# Nanobody design against a bacterial GNAT-family acetyltransferase

Target, a bacterial GNAT-family acetyltransferase (possibly one domain of it): MKNEIIAKTKVIPATLDDYPIVRNMAQLYIYDASRGCGFSLNKQGLYQYRDYKEYFENSDRAAYIVKVENELAGFVLLNKVCAYAESEWNVGEFFILSKFQGQGVGKEVAKKVWQLHPGKWEVPVVPQNRSALVFWRSIISNVTNNQYKEEMKDVERGQDQVQRVIFSFAVL

Starting nanobody (both chains numbered sequentially, without an antibody scheme): QVQLVESGGGLVQAGGSLRLSCAASGFDSSLLPAYWYRQAPGKEREWVAAISRSGSYTEYADSVKGRFTISRDNAKNTVYLQMNSLKPEDTAVYYCYVRYKKAYWGQGTQVTVSA

Predicted starting complex, target first:
């Protein structure tokens, strides 16, 4: 059953026509993330977040829709905003719908994305998000045969400096 | 001037084969992944296949996996789609797509598969 779901997992390059779908799923993503980060709703009952439209228009961004057996299952947004100068890609946003979590879908999606964009990668994780640390450490260690760095780093977020655990690694 | 030009479409009987080409000009396409999409009459454009910049990694929609092969020749700045065991449901306009500073689509090439 788990292997069948992994085999039916697809990472589909998103185009501008897909932006409204990703914008809608972003509300679910932020809700899921708010358990650890505490995001607030505005007066219209919506989470405020960065404008994701640039991921569909800008060459230094990439966007993917995740499907499992033709069912919408999440999205991945990639950028080049990296903490280290040698890094080429950063996993900016990574969302798997809750019904597909815990079944290897996230791992399969990350592997497919990295294979489409080989090179030097970063994955930043909020240090307080223990489940994300376990998830990313497990996947990255497996994919790279333990050839990665995991470092705490102060990074800029708006006008503030915040701490992130940065996983940095190469995908050949 | 950045351009993508598809070719190789045509009319073919079910079970037949076609090879599509997407010639890129005005940029070095070898720095980018490339994609094939298709659009059947009255339907939305759908993704068909993806290829990494070197060609070492490929991915396919379930509807074409095992029948279609995406490849590239970076010396010629060209991406290919080999389509085997064609079915009437493969009838569509086929587009290549890259992201180079912005989204670029080719003009499309018609593939028609008769019963």
């Amino acid at each position: 059953m788990k292997n069948e779901i992994i085999a039916k997992t697809k990472v589909i390059p998103a185009t501008l026509d897909d932006y409204p779908i990703v914008r809608n799923m972003a509300q679910l993503y932020i809700y899921d993330a708010s358990r650890g980060c505490g995001f607030s709703l505005n007066k219209q009952g919506l989470y405020q977040y960065r404008d994701y439209k640039e991921y569909f228009e800008n060459s230094d961004r990439a966007a993917y829709i995740v499907k499992v057996e033709n069912e919408l299952a999440g999205f991945v947004l990639l950028n080049k905003v990296c903490a280290y100068a040698e890094s080429e890609w950063n996993v900016g946003e990574f969302f798997i719908l809750s019904k597909f979590q815990g079944q290897g879908v996230g791992k399969e999606v990350a592997k497919k994305v990295w294979q489409l964009h080989p090179g030097k990668w970063e994955v930043p994780v909020v240090p307080q998000n223990r489940s994300a640390l376990v998830f990313w450490r497990s996947i990255i260690s497996n994919v790279t045969n333990n050839q990665y760095k995991e470092e705490m780093k102060d990074v800029e977020r708006g006008q503030d400096q915040v701490q992130r655990v940065i996983f940095s690694f190469a995908v050949l | 001037q950045v351009q993508l030009v598809e070719s190789g479409g045509g009319l073919v009987q079910a079970g037949g084969s076609l090879r599509l080409s997407c010639a890129a000009s005005g940029f070095d396409s070898s720095l980018l992944p490339a994609y094939w999409y298709r659009q059947a009459p009255g339907k939305e454009r759908e993704w068909v296949a993806a290829i990494s910049r070197s060609g070492s990694y490929t991915e396919y929609a379930d509807s074409v996996k095992g029948r279609f092969t995406i490849s590239r020749d970076n010396a010629k700045n060209t991406v290919y789609l080999q389509m085997n065991s064609l079915k009437p449901e493969d009838t569509a306009v086929y587009y290549c797509y890259v992201r180079y500073k912005k989204a670029y689509w080719g003009q499309g090439t018609q593939v028609t598969v008769s019963a």

Nothing was measured in a lab, and every structure and outcome here is a computational prediction.

## 1. S52M + R53V + K102N

In the binder's CDR2, Ser52 rested against target Leu116, and Arg53 hydrogen-bonded to the backbone of target Pro118. Lys102 in CDR3 only grazed target Glu57 and Ser59.

Predicted binding was far weaker, and the starting design remained the incumbent. The model could not place the candidate reliably. Methionine may have crowded the target, and valine cannot make arginine's side-chain hydrogen bond, but the effects could not be separated.

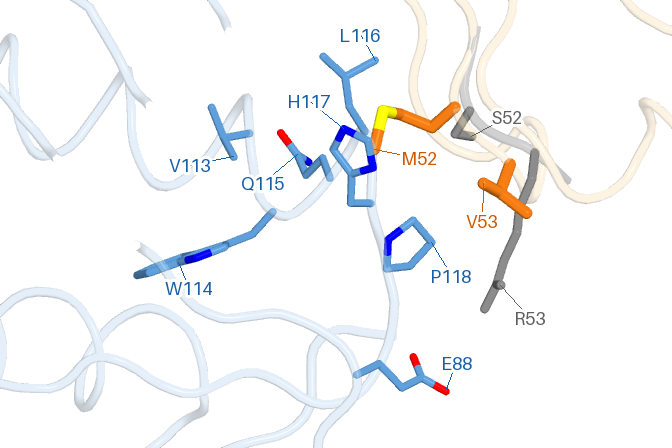
S52M and R53V overlaid on the earlier pose near target Leu116 and Pro118, with old side chains gray, new ones orange and target residues blue. Throughout, dashed lines are the polar contacts of just the one model drawn; the text goes by what most predictions agree on, which may be fewer bonds.

## 2. S52N

This candidate changed only binder Ser52, which lay against Leu116 at the end of a target helix.

Predicted affinity rose, and the candidate became the incumbent. Asn52 kept the Leu116 contact and added a hydrogen bond to the backbone of target Gln115. Helix ends often expose backbone carbonyls, and asparagine probably reached one that serine was too short to use.

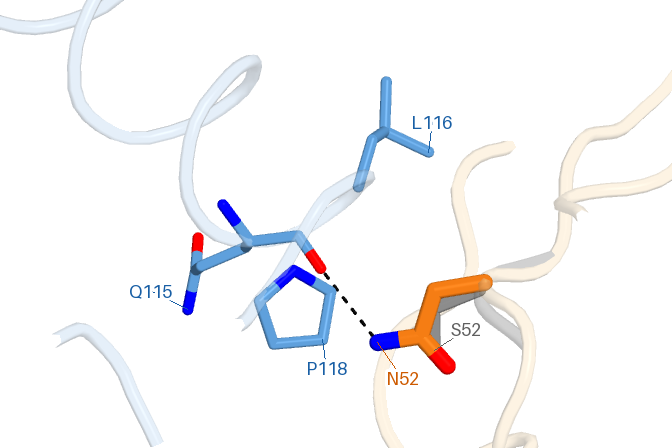
S52N beside target Gln115, Leu116 and Pro118.

## 3. Y57R + R99Q + Y100H

Tyr57 in CDR2 covered target Lys112, Gln115 and Leu116. In CDR3, Arg99 hydrogen-bonded to the backbone of target Tyr55 and Asn58 and leaned on Phe56 and Glu57, while Tyr100 brushed target Ser59.

By the model, this candidate was much less likely to bind, and it was dropped. No dependable binding orientation emerged. Y57R was a plausible cause, since it removed an aromatic face and put a positive charge near target Lys112, though it was not tested alone.

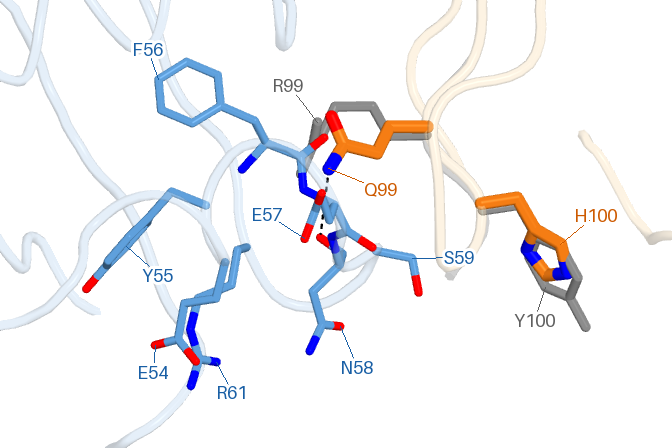
R99Q and Y100H with target Tyr55 through Ser59 and Arg61.

## 4. K102Y

In the incumbent, Lys102 of CDR3 made a backbone-to-backbone hydrogen bond with target Glu57.

Predicted affinity was essentially unchanged, so lysine stayed. Tyr102 only skimmed target Glu57 and Ser59. Losing the bond and the charge at no evident cost suggested that this position contributed little.

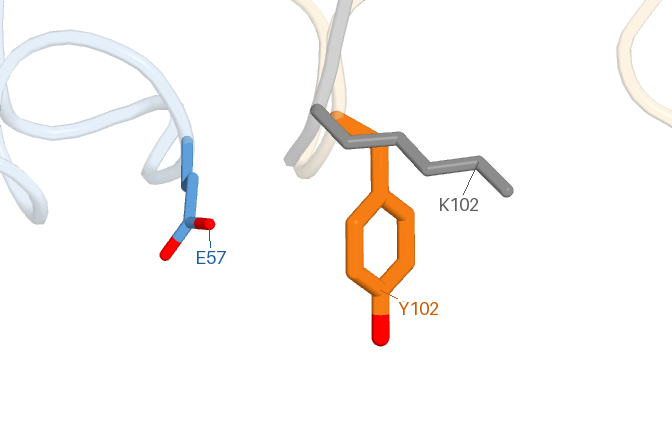
K102Y next to target Glu57.

## 5. P33W

Pro33 in the binder's CDR1 sat against His117, in the loop following the target's Lys112–Leu116 helical stretch.

Predicted affinity fell sharply, and the edit was discarded. The model found no convincing arrangement of the complex. Tryptophan's large double ring probably could not fit the space that proline had occupied.

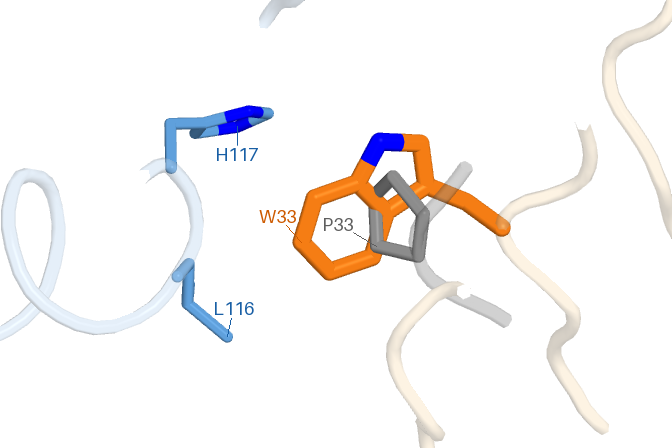
P33W beside target Leu116 and His117.

## 6. Y57T + R99H + Y100W

Binder Tyr57 lay across target Lys112, Gln115 and Leu116. Binder Arg99 bonded to the backbone of target Tyr55 and Asn58, and binder Tyr100 had marginal contact with target Ser59.

The incumbent stayed, as predicted binding was much weaker. The candidate's placement was too uncertain to assign contacts. Threonine offers far less surface than tyrosine, and histidine may have been too rigid to reach the target backbone, but no single edit could be blamed.

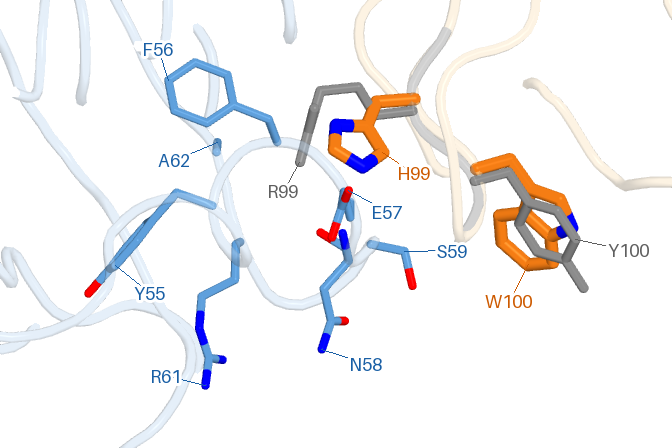
R99H and Y100W with target Tyr55 through Ser59, Arg61 and Ala62.

## 7. R53K + S54Y + R99Q

In CDR2, Arg53 hydrogen-bonded to the backbone of target Pro118, and Ser54 had no consistent partner. Arg99 in CDR3 bonded to the backbone of target Tyr55 and Asn58.

The candidate was more likely to bind, by the model, and all three edits were carried forward. Lys53 lost the hydrogen bond and merely grazed Pro118, but Tyr54 now rested on that proline, a common pairing for aromatic rings. Gln99 kept the bonds to Tyr55 and Asn58, added one to the backbone of target Arg61, and lay against target Phe56. Its amide can both donate and accept hydrogen bonds, which may suit exposed backbone.

The gain belonged to the set as a whole. Still, R99Q was evidently tolerable here, which shifted suspicion in candidate 3 toward its companions.

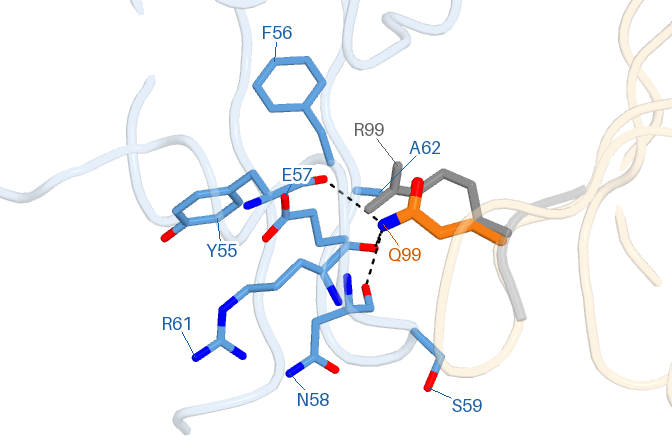
R99Q among target Tyr55 through Ser59, Arg61 and Ala62.

## 8. K102R

Binder Lys102, now at the fringe of target Glu57, was exchanged for another positively charged residue.

The model rated the candidate about as likely to bind as the incumbent, which was retained. Arg102 made the same faint contact and formed no salt bridge, again suggesting a peripheral side chain.

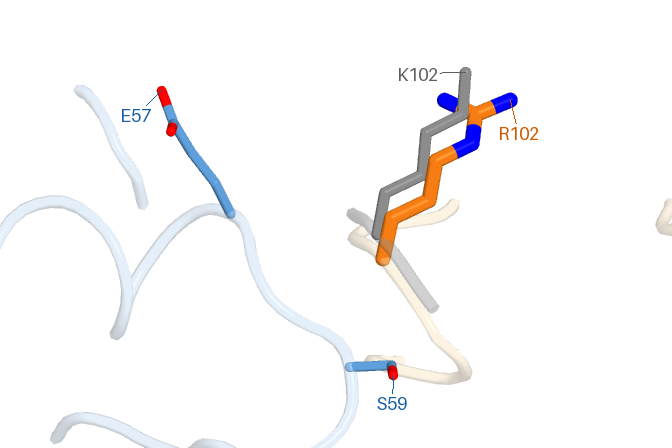
K102R near target Glu57 and Ser59.

## 9. Y57D

Binder Tyr57, spanning target Lys112, Gln115 and Leu116, was this time edited on its own.

Predicted affinity fell steeply, and tyrosine was kept. Asp57 touched only Gln115 and made no salt bridge with Lys112. This helix face apparently needed broad, largely nonpolar cover that a short carboxylate could not supply. That also fit the candidates carrying arginine or threonine here.

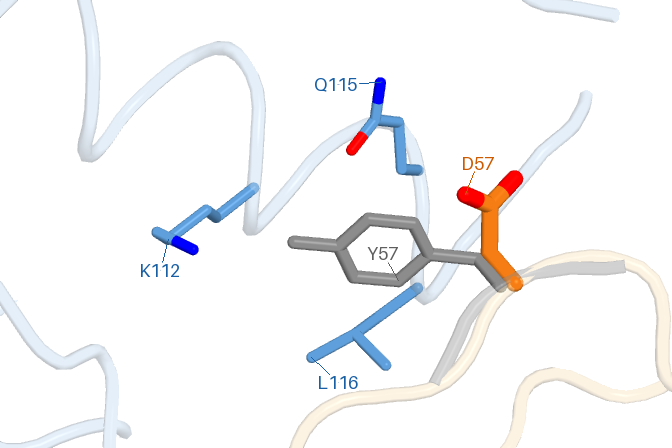
Y57D facing target Lys112, Gln115 and Leu116.

## 10. K53F

Lys53 in CDR2 had only glancing contact with target Pro118.

Predicted binding was far weaker with phenylalanine, and the edit was not kept. Phe53 did settle against Pro118, so the contacts did not explain the loss. The position may prefer a flexible, positively charged side chain such as lysine or arginine.

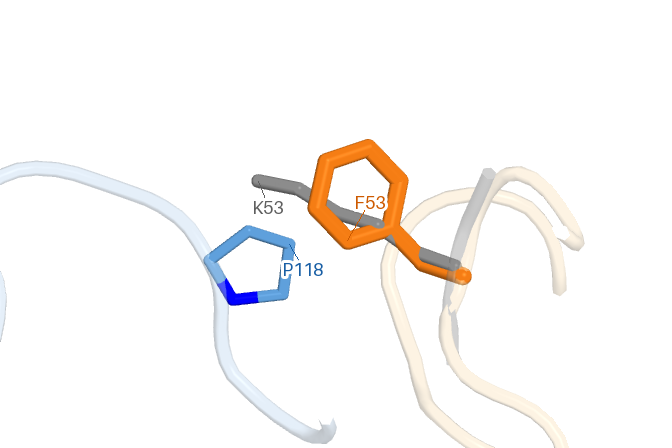
K53F beside target Pro118.

## 11. Y54L + Y57R + Y100D

Binder Tyr54 rested on target Pro118, and binder Tyr57 on target Lys112, Gln115 and Leu116. Tyr100 in CDR3 just reached target Ser59.

This combination was far less likely to bind, by the model, and was set aside. Its position on the target was unresolved. Removing both CDR2 rings probably stripped away important packing, although a contribution from Y100D could not be excluded.

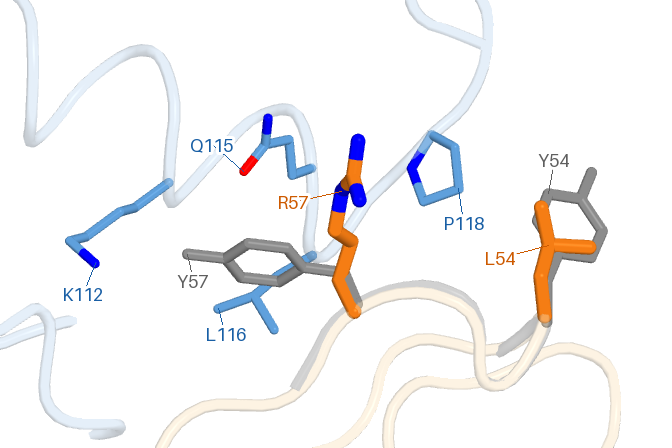
Y57R and Y54L with target Lys112, Gln115, Leu116 and Pro118.

## 12. L31N + P33V + K102R

In CDR1, Leu31 made no lasting contact with the target, and Pro33 lay against target His117. Lys102 in CDR3 grazed target Glu57.

Predicted binding was stronger, making this candidate the incumbent. Val33 touched target Leu116 as well as His117, Arg102 made a backbone-to-backbone hydrogen bond with Glu57, and Asn31 stayed clear of the target.

K102R alone had made no difference, so the CDR1 edits or the combination were the likelier source. Compact valine may have filled a space too small for tryptophan, but it was not tested alone.

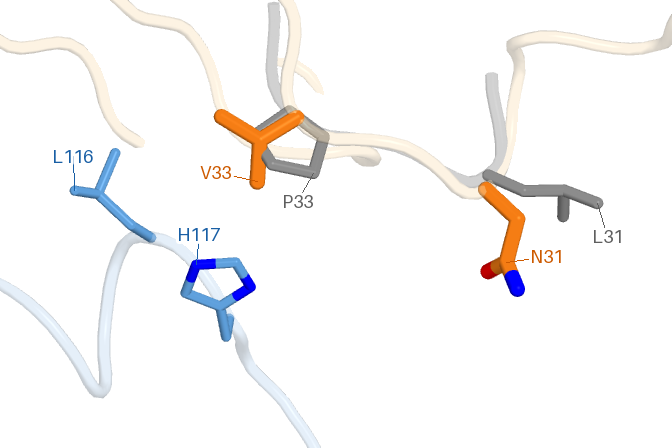
P33V and L31N with target Leu116 and His117.

## 13. S56T

Ser56 in CDR2 had no regular contact with the target.

Predicted affinity held level, and serine was retained. Thr56 was equally uninvolved, so its extra methyl group presumably had nothing to pack against.

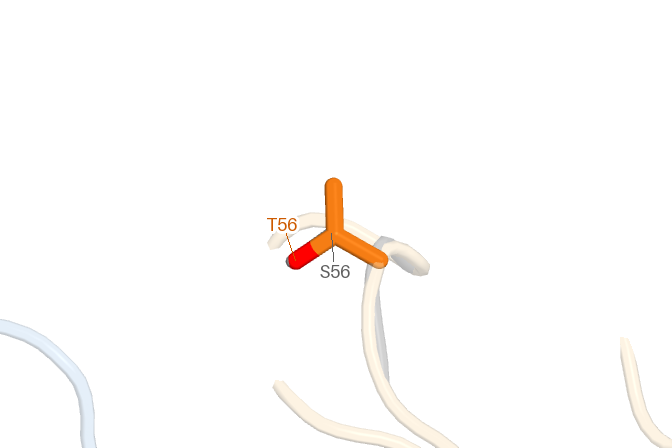
S56T, with no target residue near enough to draw.

## 14. Y54H

The ring of binder Tyr54 lay on target Pro118.

Predicted binding was about as strong with histidine, and the incumbent stood. His54 preserved the Pro118 contact, suggesting that a smaller aromatic ring could serve and that tyrosine's hydroxyl was dispensable.

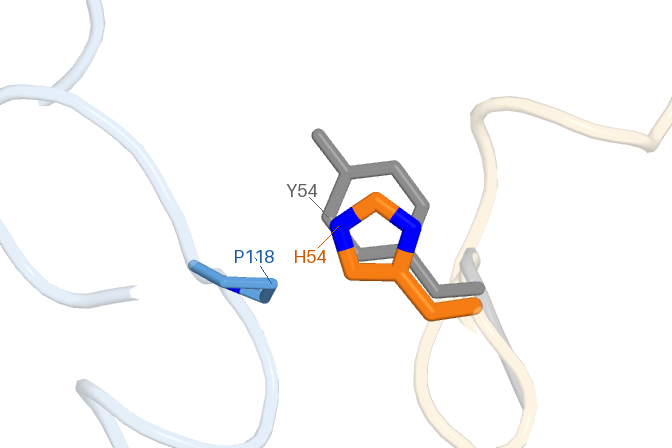
Y54H against target Pro118.

## 15. L32S + Y54T + Y57F

Leu32 in CDR1 brushed target Ser59. In CDR2, Tyr54 covered target Pro118, and Tyr57 covered target Gln115 and Leu116.

Predicted affinity fell, and the edits were dropped. Ser32 and Thr54 both lost contact with the target, whereas Phe57 lay across target Lys112, Gln115 and Leu116. Uncovering Pro118 was a plausible cause, although the loss of binder Leu32 or of the Tyr57 hydroxyl may also have mattered.

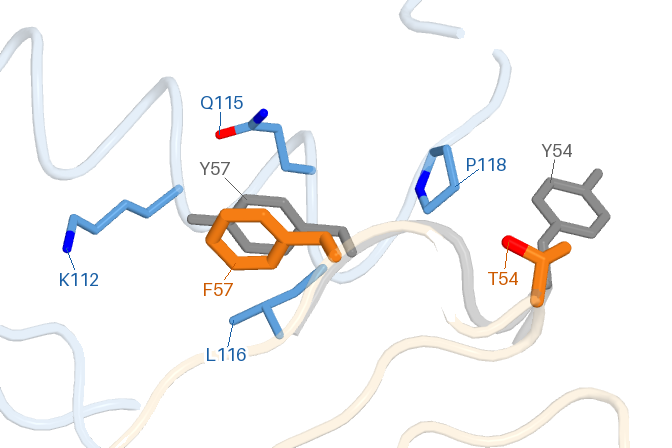
Y57F and Y54T with target Lys112, Gln115, Leu116 and Pro118.

## 16. A50R

Ala50, at the start of CDR2, made light contact with target Leu116.

Arginine left the binder much less likely to bind, by the model, and was rejected. No trustworthy complex was predicted. A long, charged side chain probably had no room between the binder and this largely nonpolar patch of the target.

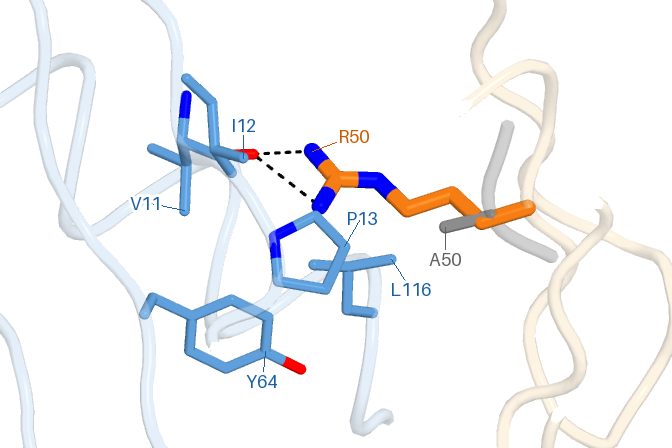
A50R near target Val11, Ile12, Pro13, Tyr64 and Leu116.

## Final design

Candidate 12 was the best overall, with a confidently modelled interface and far stronger predicted binding than the start. It carried L31N + P33V + S52N + R53K + S54Y + R99Q + K102R.

Final sequence: QVQLVESGGGLVQAGGSLRLSCAASGFDSSNLVAYWYRQAPGKEREWVAAINKYGSYTEYADSVKGRFTISRDNAKNTVYLQMNSLKPEDTAVYYCYVQYKRAYWGQGTQVTVSA

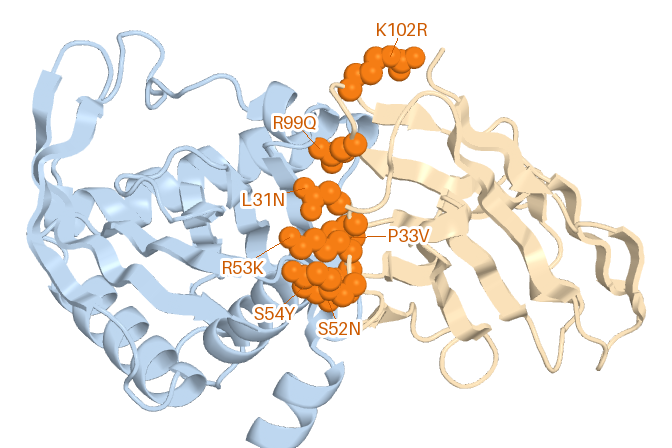
The final complex, with the target pale blue, the binder pale orange and side chains that differ from the start as orange spheres.

## What the predictions favored

Around target Gln115 through Pro118, the predictions favored an aromatic ring at binder position 57, where tyrosine did best, and asparagine at 52 to reach the target backbone. The best designs also had a ring at binder position 54, tyrosine or histidine, over Pro118. Compact residues suited binder positions 33 and 50, and lysine or arginine suited 53.

Along target Tyr55 through Arg61, binder position 99 appeared to need a flexible side chain able to hydrogen-bond to backbone, with glutamine in the best design. Binder positions 56 and 102 tolerated the single edits tried.

Other contacts persisted without being tested by edits. Binder Tyr35 and Trp47 lay against target Pro13, and Tyr35 also hydrogen-bonded to target Tyr64. Binder Tyr37, Tyr97 and Trp105 surrounded target Thr15. Binder Glu59 and Asp62 formed salt bridges with target Lys112 and Lys10, respectively.

The predictions argued against bulky side chains at binder positions 33 and 50, phenylalanine at 53, and giving up the ring at 57.